The target was a Nudix hydrolase domain-containing protein from Bacillales, or possibly one domain of it, with the sequence: MQGIYFINEQIHINGLSLDESSVFQQAALKEYMEERGITPVKLNPYQLHQHYTIPHALLYDLRLHKRQVDCLMMYSNESIEDFATTYPARWLILKSYFDRIMTAV

The starting binder was an antibody Fv of 226 residues: VH: QITLKESGPTLVKPTQTLTLTCTFSGFSDDSDHSFTSWIRQPPGKALEWLALISDDDDKLNNPSLKSRLTVTKDTSKNQVVLTMTNMDPVDTATYYCARTENHINFAYWGQGTLVTVSS VL: DIQMTQSPSSLSTSVGDRVTITCRASQGVISGVAWYQQKPGKAPKLLIYEASFLQSGVASRFSGSGSGTDFTFTISSLQPEDVATYFCQQDNYVPATFGQGTKLEIK

In silico complex, binder last:
Amino acid sequence: MQGIYFINEQIHINGLSLDESSVFQQAALKEYMEERGITPVKLNPYQLHQHYTIPHALLYDLRLHKRQVDCLMMYSNESIEDFATTYPARWLILKSYFDRIMTAV
Amino acid sequence: QITLKESGPTLVKPTQTLTLTCTFSGFSDDSDHSFTSWIRQPPGKALEWLALISDDDDKLNNPSLKSRLTVTKDTSKNQVVLTMTNMDPVDTATYYCARTENHINFAYWGQGTLVTVSS
Amino acid sequence: DIQMTQSPSSLSTSVGDRVTITCRASQGVISGVAWYQQKPGKAPKLLIYEASFLQSGVASRFSGSGSGTDFTFTISSLQPEDVATYFCQQDNYVPATFGQGTKLEIK
Repeated sequence: MQGIYFINEQIHINGLSLDESSVFQQAALKEYMEERGITPVKLNPYQLHQHYTIPHALLYDLRLHKRQVDCLMMYSNESIEDFATTYPARWLILKSYFDRIMTAV
Repeated sequence: QITLKESGPTLVKPTQTLTLTCTFSGFSDDSDHSFTSWIRQPPGKALEWLALISDDDDKLNNPSLKSRLTVTKDTSKNQVVLTMTNMDPVDTATYYCARTENHINFAYWGQGTLVTVSS
Repeated sequence: DIQMTQSPSSLSTSVGDRVTITCRASQGVISGVAWYQQKPGKAPKLLIYEASFLQSGVASRFSGSGSGTDFTFTISSLQPEDVATYFCQQDNYVPATFGQGTKLEIK
């Protein structure tokens, strides 16, 4: 199973600082992927990290490559809530590139 | 290849409910997560997006039309149905359905149907 | 709602000329802009999506650019079959909104 994972650098998971929250999300998702045998996908070869932090950038890369992916992973629904509420049409388009949306919690 | 056709009444009285059906054929595999939208154009005015429904049953509507719109689908018939309540003469327009291709909105359009709202 | 303002409203030019149509959004829409062609009596045809991506089967003389609020649609060398009305559309915000259209004619 191949997946893309998303880290939200603008939320305070469990009341952590933004930096601590980002590190926590990365560690949690790394463990989640290892437990389930999920291989991360990198759409842009020049991407610095194995993950996305900006949903608009992910959608741009998905549209450019027209690539269906098995899953999109995030720590919790809070990770995407602001994007999904603010840009509901783009969220529907983004979801359509994945067979399922998965959360670690 | 996908084709779309709108069907329903062409004349509706004020306060009545409009029901339009979009029938599509030549559809791709249901794993594409396609969307169907309803879009209208009043005479001499810009296109106005009304609503969409996905094959996964996600729905969005135009907030300016409040709760007048209902969009549903019948997958066994390849149909999407728009219901619009309390029709008014300002709702006179050509109504289109449009559907995605490979996750790209509004790739396919029907030819449209003119709906006139008058006494 | 995001207003999409097209310019010009009509354009008359010669075969082989470069055609430029602009679209301005009342708020930033990032790159969530599409361009459509509609000929009289025909359904709209998607040409460009995500501001600059060419739809499959669309001729390479069509292109789009821009981000934020200012978007440009270009035909590099106008052909007789390009006589149509062209619309921009944003899909970044609900409701999706369309420009009023630009009617393109050959002189």

The site was largely helical. In the starting complex, VH covered a hydrophobic patch formed by target residues P88, A89, L92 and I93 and reached the neighbouring K95, S96, Y97 and Q68. VL faced the target's basic R63, K66 and R90, along with H56, Y60, L64 and Y87.

All structures and effects on binding described here were computed by structure prediction, not measured in a laboratory. Binder residues are prefixed VH or VL and numbered sequentially along each chain, while unprefixed residues belong to the target. Each mutant was made from, and compared with, the best design so far, termed the baseline.

## Mutant 1: VH D55Y

With VH D55Y in place, predicted binding was stronger than for the baseline. The aspartate in CDR-H2 had made no steady contact, whereas the tyrosine packed against S96, suggesting that its larger ring bridged a gap. VH H33 also gained hydrogen bonds to Q68 and the S96 backbone, although VH N105 lost contact with I93. The edit was carried forward.

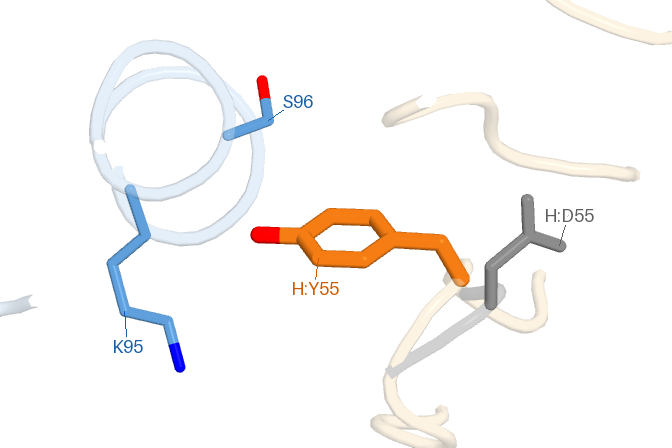
VH D55Y beside K95 and S96, with the old side chain in gray, the new one in orange and target residues in blue. Dashes in these pictures mark polar contacts in a single prediction; some don't hold up in repeat predictions, and the text doesn't count them.

## Mutant 2: VH D58E + VH E101Y + VH I104V

VH D58E + VH E101Y + VH I104V tightened the binder's modelled hold on the target. At VH 58, glutamate preserved the aspartate's packing against L92 and salt bridge to K95. In CDR-H3, neither residue at VH 101 made steady contact, and VH V104 gave up the isoleucine's contact with K66. VL V94 also lost its packing against A89. These contacts did not explain the gain, and all three edits were retained together.

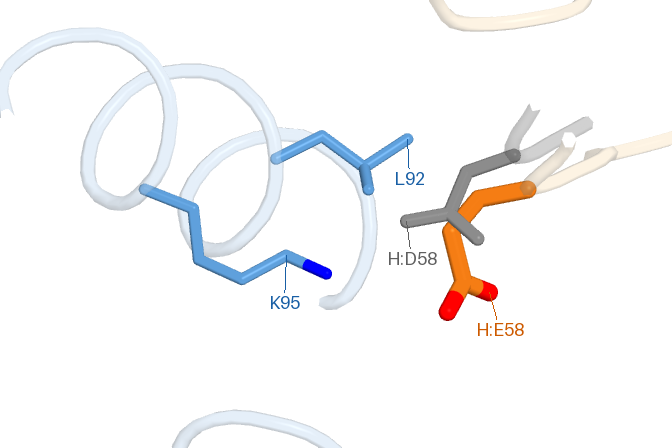
VH D58E with target residues L92 and K95.

## Mutant 3: VL I30L + VL F53S

Carrying VL I30L + VL F53S, the predicted complex appeared less stable than the baseline. Leucine at VL 30 met H56 as isoleucine had, but serine at VL 53 lost the phenylalanine's packing against Y60, R63 and L64. Contacts from VH H103 to S96 and VL N92 to Y87 were also lost, while VL Y49 gained a hydrogen bond to K66. Removal of the ring seemed the likelier cause, and neither edit was kept.

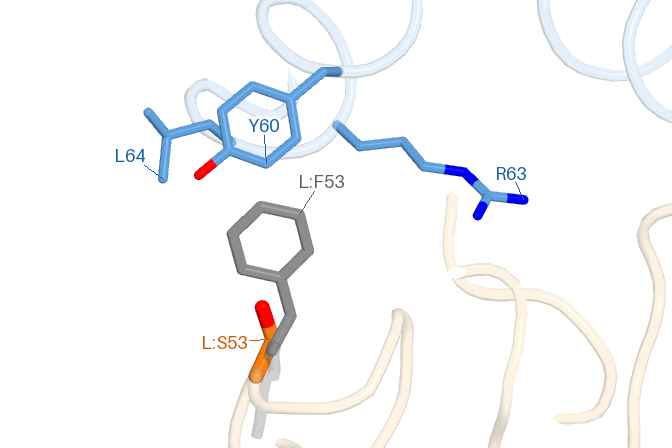
VL F53S with target residues Y60, R63 and L64.

## Mutant 4: VH H33G

With VH H33G, binding was predicted to be far weaker. The CDR-H1 histidine had rested against S96 and hydrogen-bonded to its backbone, whereas glycine only grazed it, and VH L60 lost contact with A89. Removing the side chain probably cost the loop an anchor and may have made it more flexible. The histidine stayed.

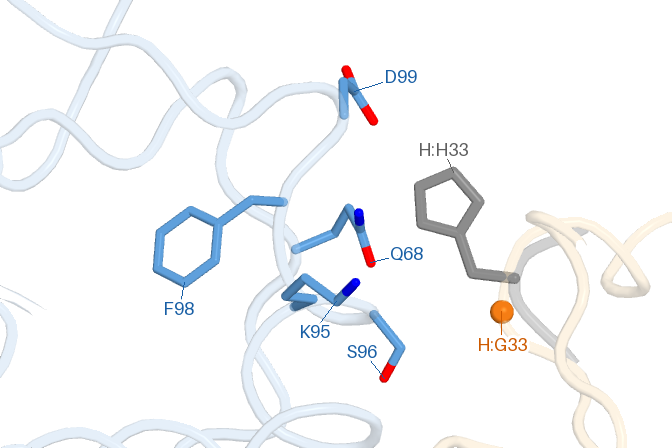
VH H33G with target residues Q68, K95, S96, F98 and D99.

## Mutant 5: VH F35E + VL Y49L

VH F35E + VL Y49L left the computed hold far looser. VH F35 had packed against L92 and I93, which the glutamate scarcely reached. At framework position VL 49, leucine made firmer contact with R63 than the tyrosine had. Placing a charge against the hydrophobic patch was the more plausible cause, though it was not tested alone. Both edits were discarded.

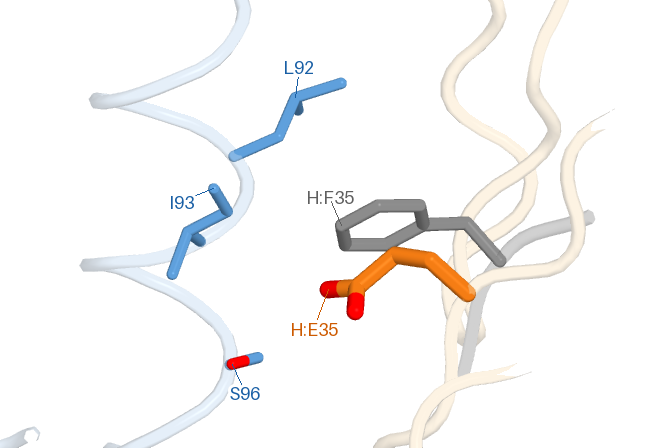
VH F35E with target residues L92, I93 and S96.

## Mutant 6: VH S31K + VL D91G

Carrying VH S31K + VL D91G, the modelled complex appeared less stable. Lysine lost the serine's faint contacts with Q68 and S96. VL D91, salt-bridged to R63 and R90 in the starting design, only brushed them in this baseline, and glycine made marginal contact with A89 and R90. VL Y93 gained a hydrogen bond to Y87. The contacts explained little, but both edits made the binder more positive, which may have suited this basic site poorly. Neither was retained.

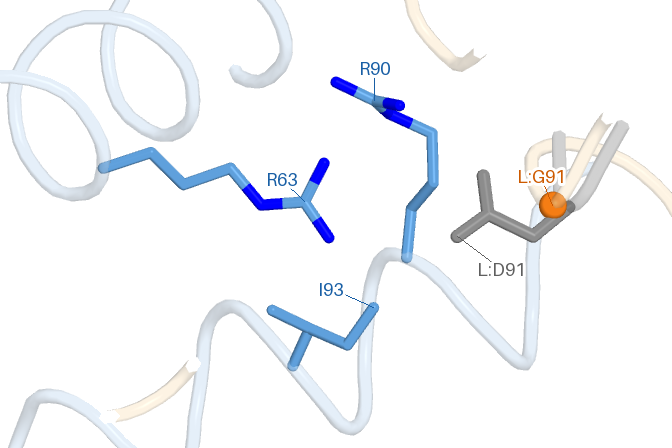
VL D91G with target residues R63, R90 and I93.

## Mutant 7: VH H33N + VH H103R + VL D91E

With VH H33N + VH H103R + VL D91E in place, predicted binding was far weaker. Both histidines had hydrogen-bonded to the S96 backbone, and VH H103 had also engaged Q68 and Y97, while VL D91 had touched the target only lightly. The mutant could not be placed reliably, so its contacts were unknown and disruption around S96 remained a conjecture. The baseline was unchanged.

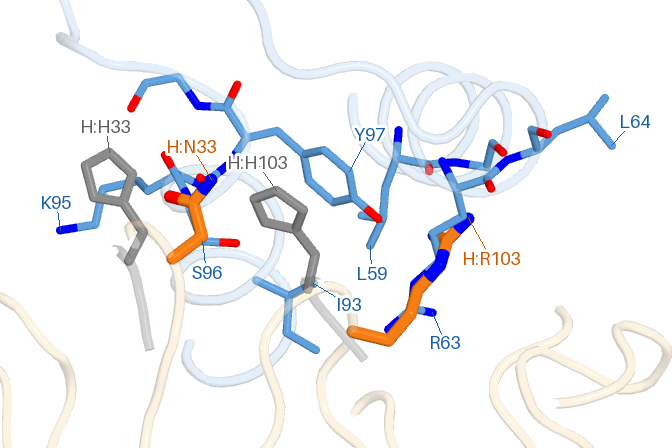
VH H33N + VH H103R laid onto the earlier design's pose, near target residues including R63, I93, S96 and Y97.

## Mutant 8: VH F35L

VH F35L left the predicted hold tighter than the baseline's. Leucine packed against L92 and I93 just as phenylalanine had, so the contacts alone did not account for the gain. A smaller, branched side chain may have fitted these aliphatic residues more comfortably while keeping the hydrophobic character that glutamate lacked. The edit joined the baseline.

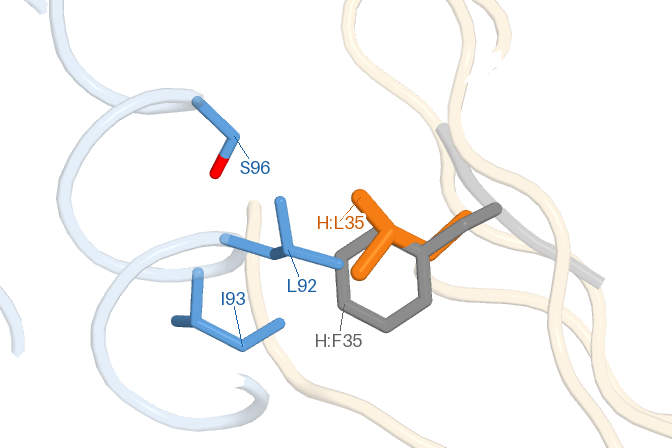
VH F35L with target residues L92, I93 and S96.

## Mutant 9: VH L60F + VL S56D

Carrying VH L60F + VL S56D, the computed complex appeared far less stable. VH L60 had lain across P88, A89 and L92, but phenylalanine missed A89, perhaps because a flat ring followed that surface poorly. At VL 56, aspartate turned a glancing contact with K66 into a salt bridge, so an added charge pair did not guarantee a better design. The two effects could not be separated, and both edits were dropped.

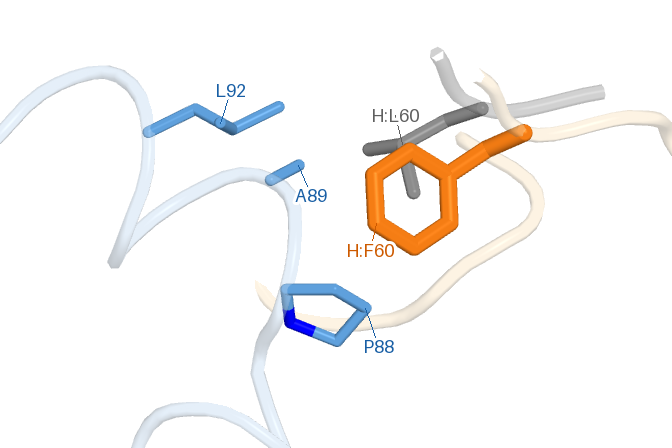
VH L60F with target residues P88, A89 and L92.

## Mutant 10: VH H33D + VH N105V + VL L54W

With VH H33D + VH N105V + VL L54W, modelled binding was weaker. Aspartate lost the histidine's hydrogen bonds to the S96 and F98 backbones and its packing against S96 and D99. Valine at VH 105 maintained contact with I93, and VL 54 still only skimmed K66. VH H103 exchanged its S96 contacts for packing against K66 and Q68, and VH V104 also met K66. As with glycine at VH 33, a poorer grip on S96 was a likely explanation. The edits were set aside.

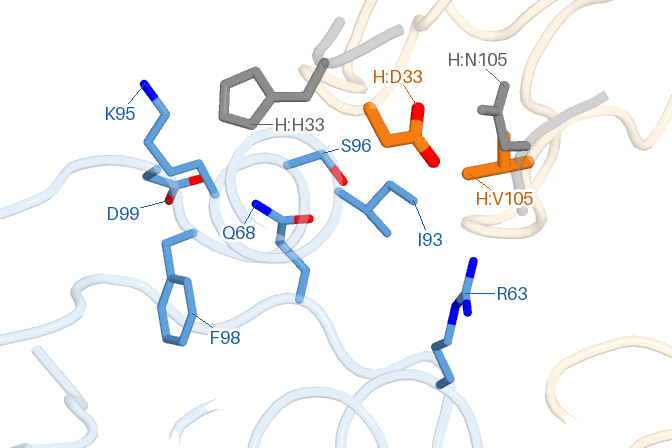
VH H33D + VH N105V with target residues including I93, S96, F98 and D99.

## Mutant 11: VL F53R

VL F53R loosened the predicted hold. Arginine retained the ring's contact with L64 but not those with Y60 and R63. VL E50 and VL N92 lost packing against Y60 and Y87, respectively, and VH H103 lost its bond to the S96 backbone, although VH Y55 gained one to the K95 backbone. Together with the earlier serine mutant, this suggested that the surface preferred a broad, nonpolar side chain. Phenylalanine was kept.

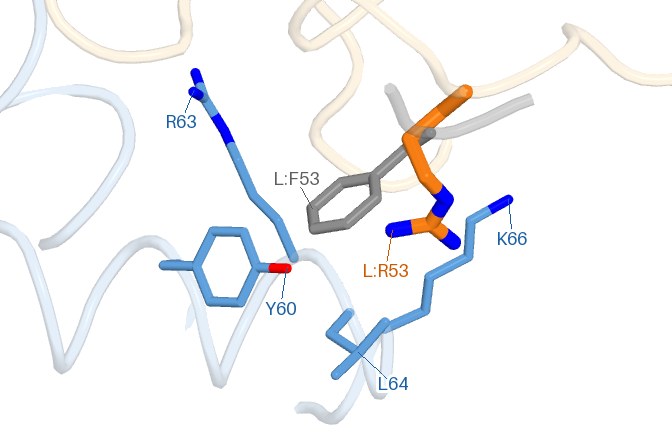
VL F53R with target residues Y60, R63, L64 and K66.

## Mutant 12: VH Y55L

Carrying VH Y55L, the modelled complex appeared much less stable. Tyrosine had packed against S96, whereas leucine made no steady contact, and the neighbouring VH D56 lost a salt bridge to K95. Since neither aspartate nor leucine engaged S96, the position seemed to need the reach or shape of tyrosine more than hydrophobicity alone. The edit was rejected.

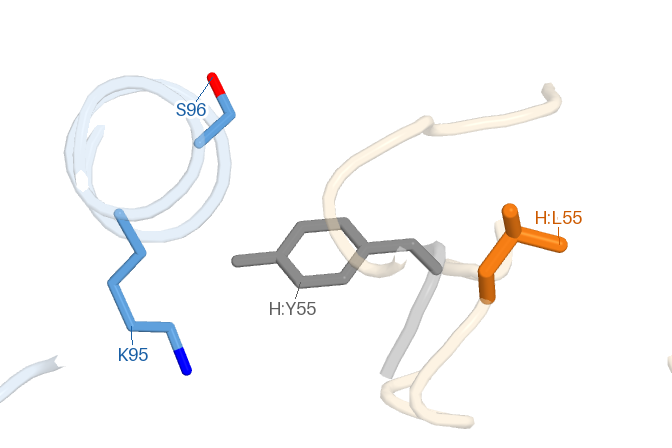
VH Y55L with target residues K95 and S96.

## Mutant 13: VL I30L + VL N92L

With VL I30L + VL N92L in place, computed binding was stronger. VL 30 again kept its contact with H56. In CDR-L3, leucine gave up the asparagine's hydrogen bond to R90 but still packed against Y87 and R90, and elsewhere VL S56 gained a hydrogen bond to K66. A nonpolar side chain may have suited the tyrosine ring and the arginine's aliphatic stem, although neither edit was tested alone. Both were carried forward.

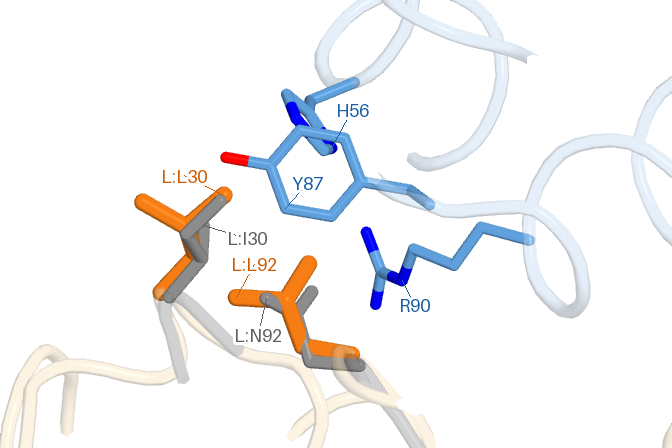
VL I30L + VL N92L with target residues H56, Y87 and R90.

## Mutant 14: VL E50D

VL E50D left the predicted hold about as it was. The shorter acid preserved the salt bridges to R63 and R90 and the packing against R63, but no longer reached Y60. VL D91 lost its bridges to the same arginines, and VL S56 its bond to K66. Charge at VL 50 therefore appeared to matter more than length. The baseline retained glutamate.

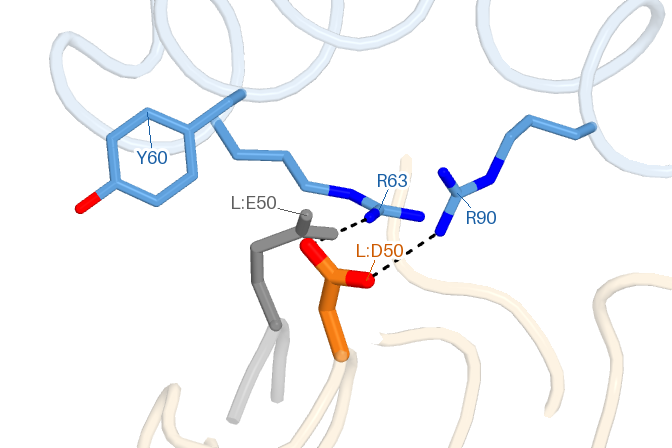
VL E50D with target residues Y60, R63 and R90.

## Mutant 15: VH T100S + VH H103E + VL F53S

Carrying VH T100S + VH H103E + VL F53S, the predicted complex appeared far less stable. Glutamate lost the histidine's hydrogen bonds to Q68 and S96 and its packing against S96 and Y97, merely brushing R63, K66 and I93. Serine at VL 53 again vacated Y60, R63 and L64, and VH 100 lost a faint contact with I93. VH H33, VL E50 and VL S56 also shed contacts, though VH N102 settled against Y97. Disturbing anchors on both chains probably explained the large decline, and no edit was kept.

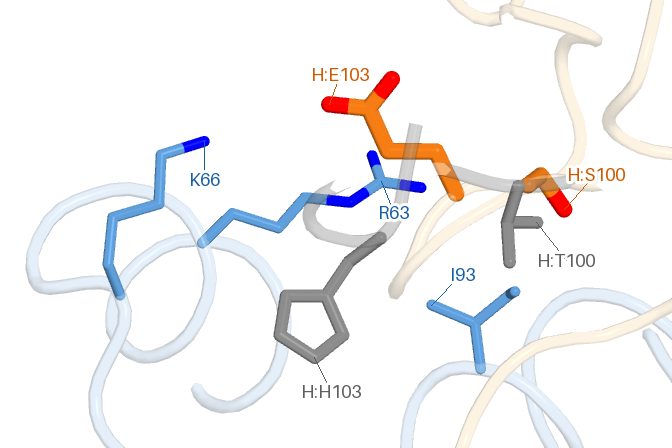
VH T100S + VH H103E near R63, K66 and I93, with the old binder laid onto the new pose.

## Mutant 16: VH N102G + VH N105S + VL S56R

With VH N102G + VH N105S + VL S56R, binding was predicted to be far weaker. VH N102 had only grazed Y97, whereas the glycine backbone hydrogen-bonded to R63 and Y97. However, VH 105 lost its packing against I93, VL 56 lost its bond to K66, and the unedited VH H103 lost its hydrogen bonds to Q68 and S96. CDR-H3 may have rearranged, and K66 may have repelled the new arginine. All three edits were discarded.

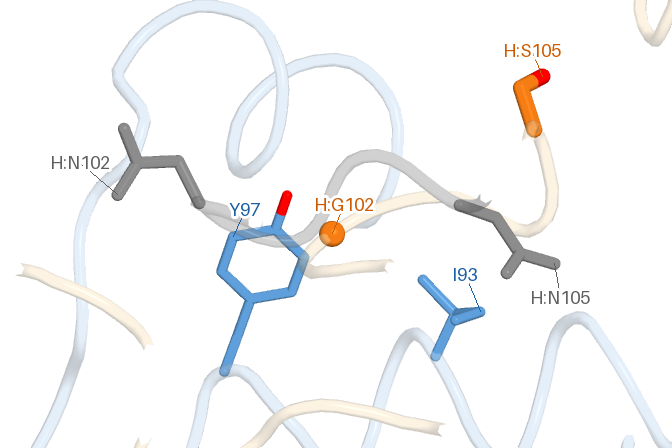
VH N102G + VH N105S near I93 and Y97, with the old binder laid onto the new pose.

## Mutant 17: VH L52K + VH Y55F + VH H103E

VH L52K + VH Y55F + VH H103E left the modelled hold far looser. The edits put a charge where leucine had lightly touched L92, removed the hydroxyl of a tyrosine that hydrogen-bonded to the K95 backbone, and replaced the histidine engaging Q68, S96 and Y97. Any of these could have contributed, but no reliable binding geometry emerged to distinguish them. The baseline stood.

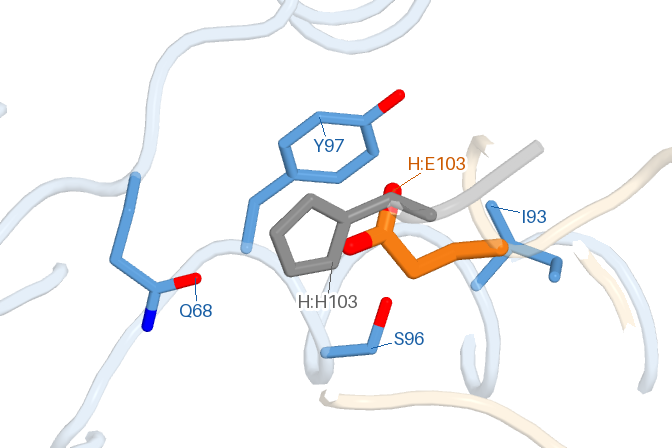
VH H103E laid onto the earlier design's pose, near Q68, I93, S96 and Y97.

## The final design and the target's preferences

The best design was mutant 13, which combined VH F35L + D55Y + D58E + E101Y + I104V with VL I30L + N92L and was predicted to bind far more strongly than the starting Fv.

Its sequence was: VH: QITLKESGPTLVKPTQTLTLTCTFSGFSDDSDHSLTSWIRQPPGKALEWLALISYDDEKLNNPSLKSRLTVTKDTSKNQVVLTMTNMDPVDTATYYCARTYNHVNFAYWGQGTLVTVSS VL: DIQMTQSPSSLSTSVGDRVTITCRASQGVLSGVAWYQQKPGKAPKLLIYEASFLQSGVASRFSGSGSGTDFTFTISSLQPEDVATYFCQQDLYVPATFGQGTKLEIK

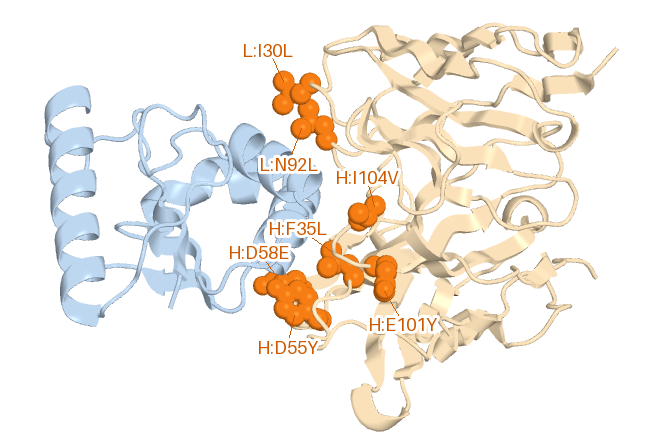
The final complex, with the target in pale blue, the binder in pale orange and side chains that differ from the start as orange spheres.

The predictions favored a binder that surrounded S96 with rings capable of both packing and hydrogen bonding: histidines at VH 33 and VH 103, and tyrosine at VH 55. Beside these, acids at VH 56 and VH 58 paired with K95. The hydrophobic patch of P88, A89, L92 and I93 was best served by leucines at VH 35 and VH 60, with VH N105 also resting against I93.

On the other chain, the predictions favored phenylalanine at VL 53 against Y60, R63 and L64, and acids at VL 50 and VL 91 facing R63 and R90, with either length tolerated at VL 50. Leucines at VL 30, against H56, and VL 92, against Y87 and R90, were favored as a pair.

The clearest changes to avoid, each predicted to weaken binding on its own, were glycine at VH 33, leucine at VH 55 and arginine at VL 53. Combined mutants also argued, less directly, against replacing VH H103, placing a charge at VH 35, enlarging VH 60, or adding positive charge opposite this already basic site.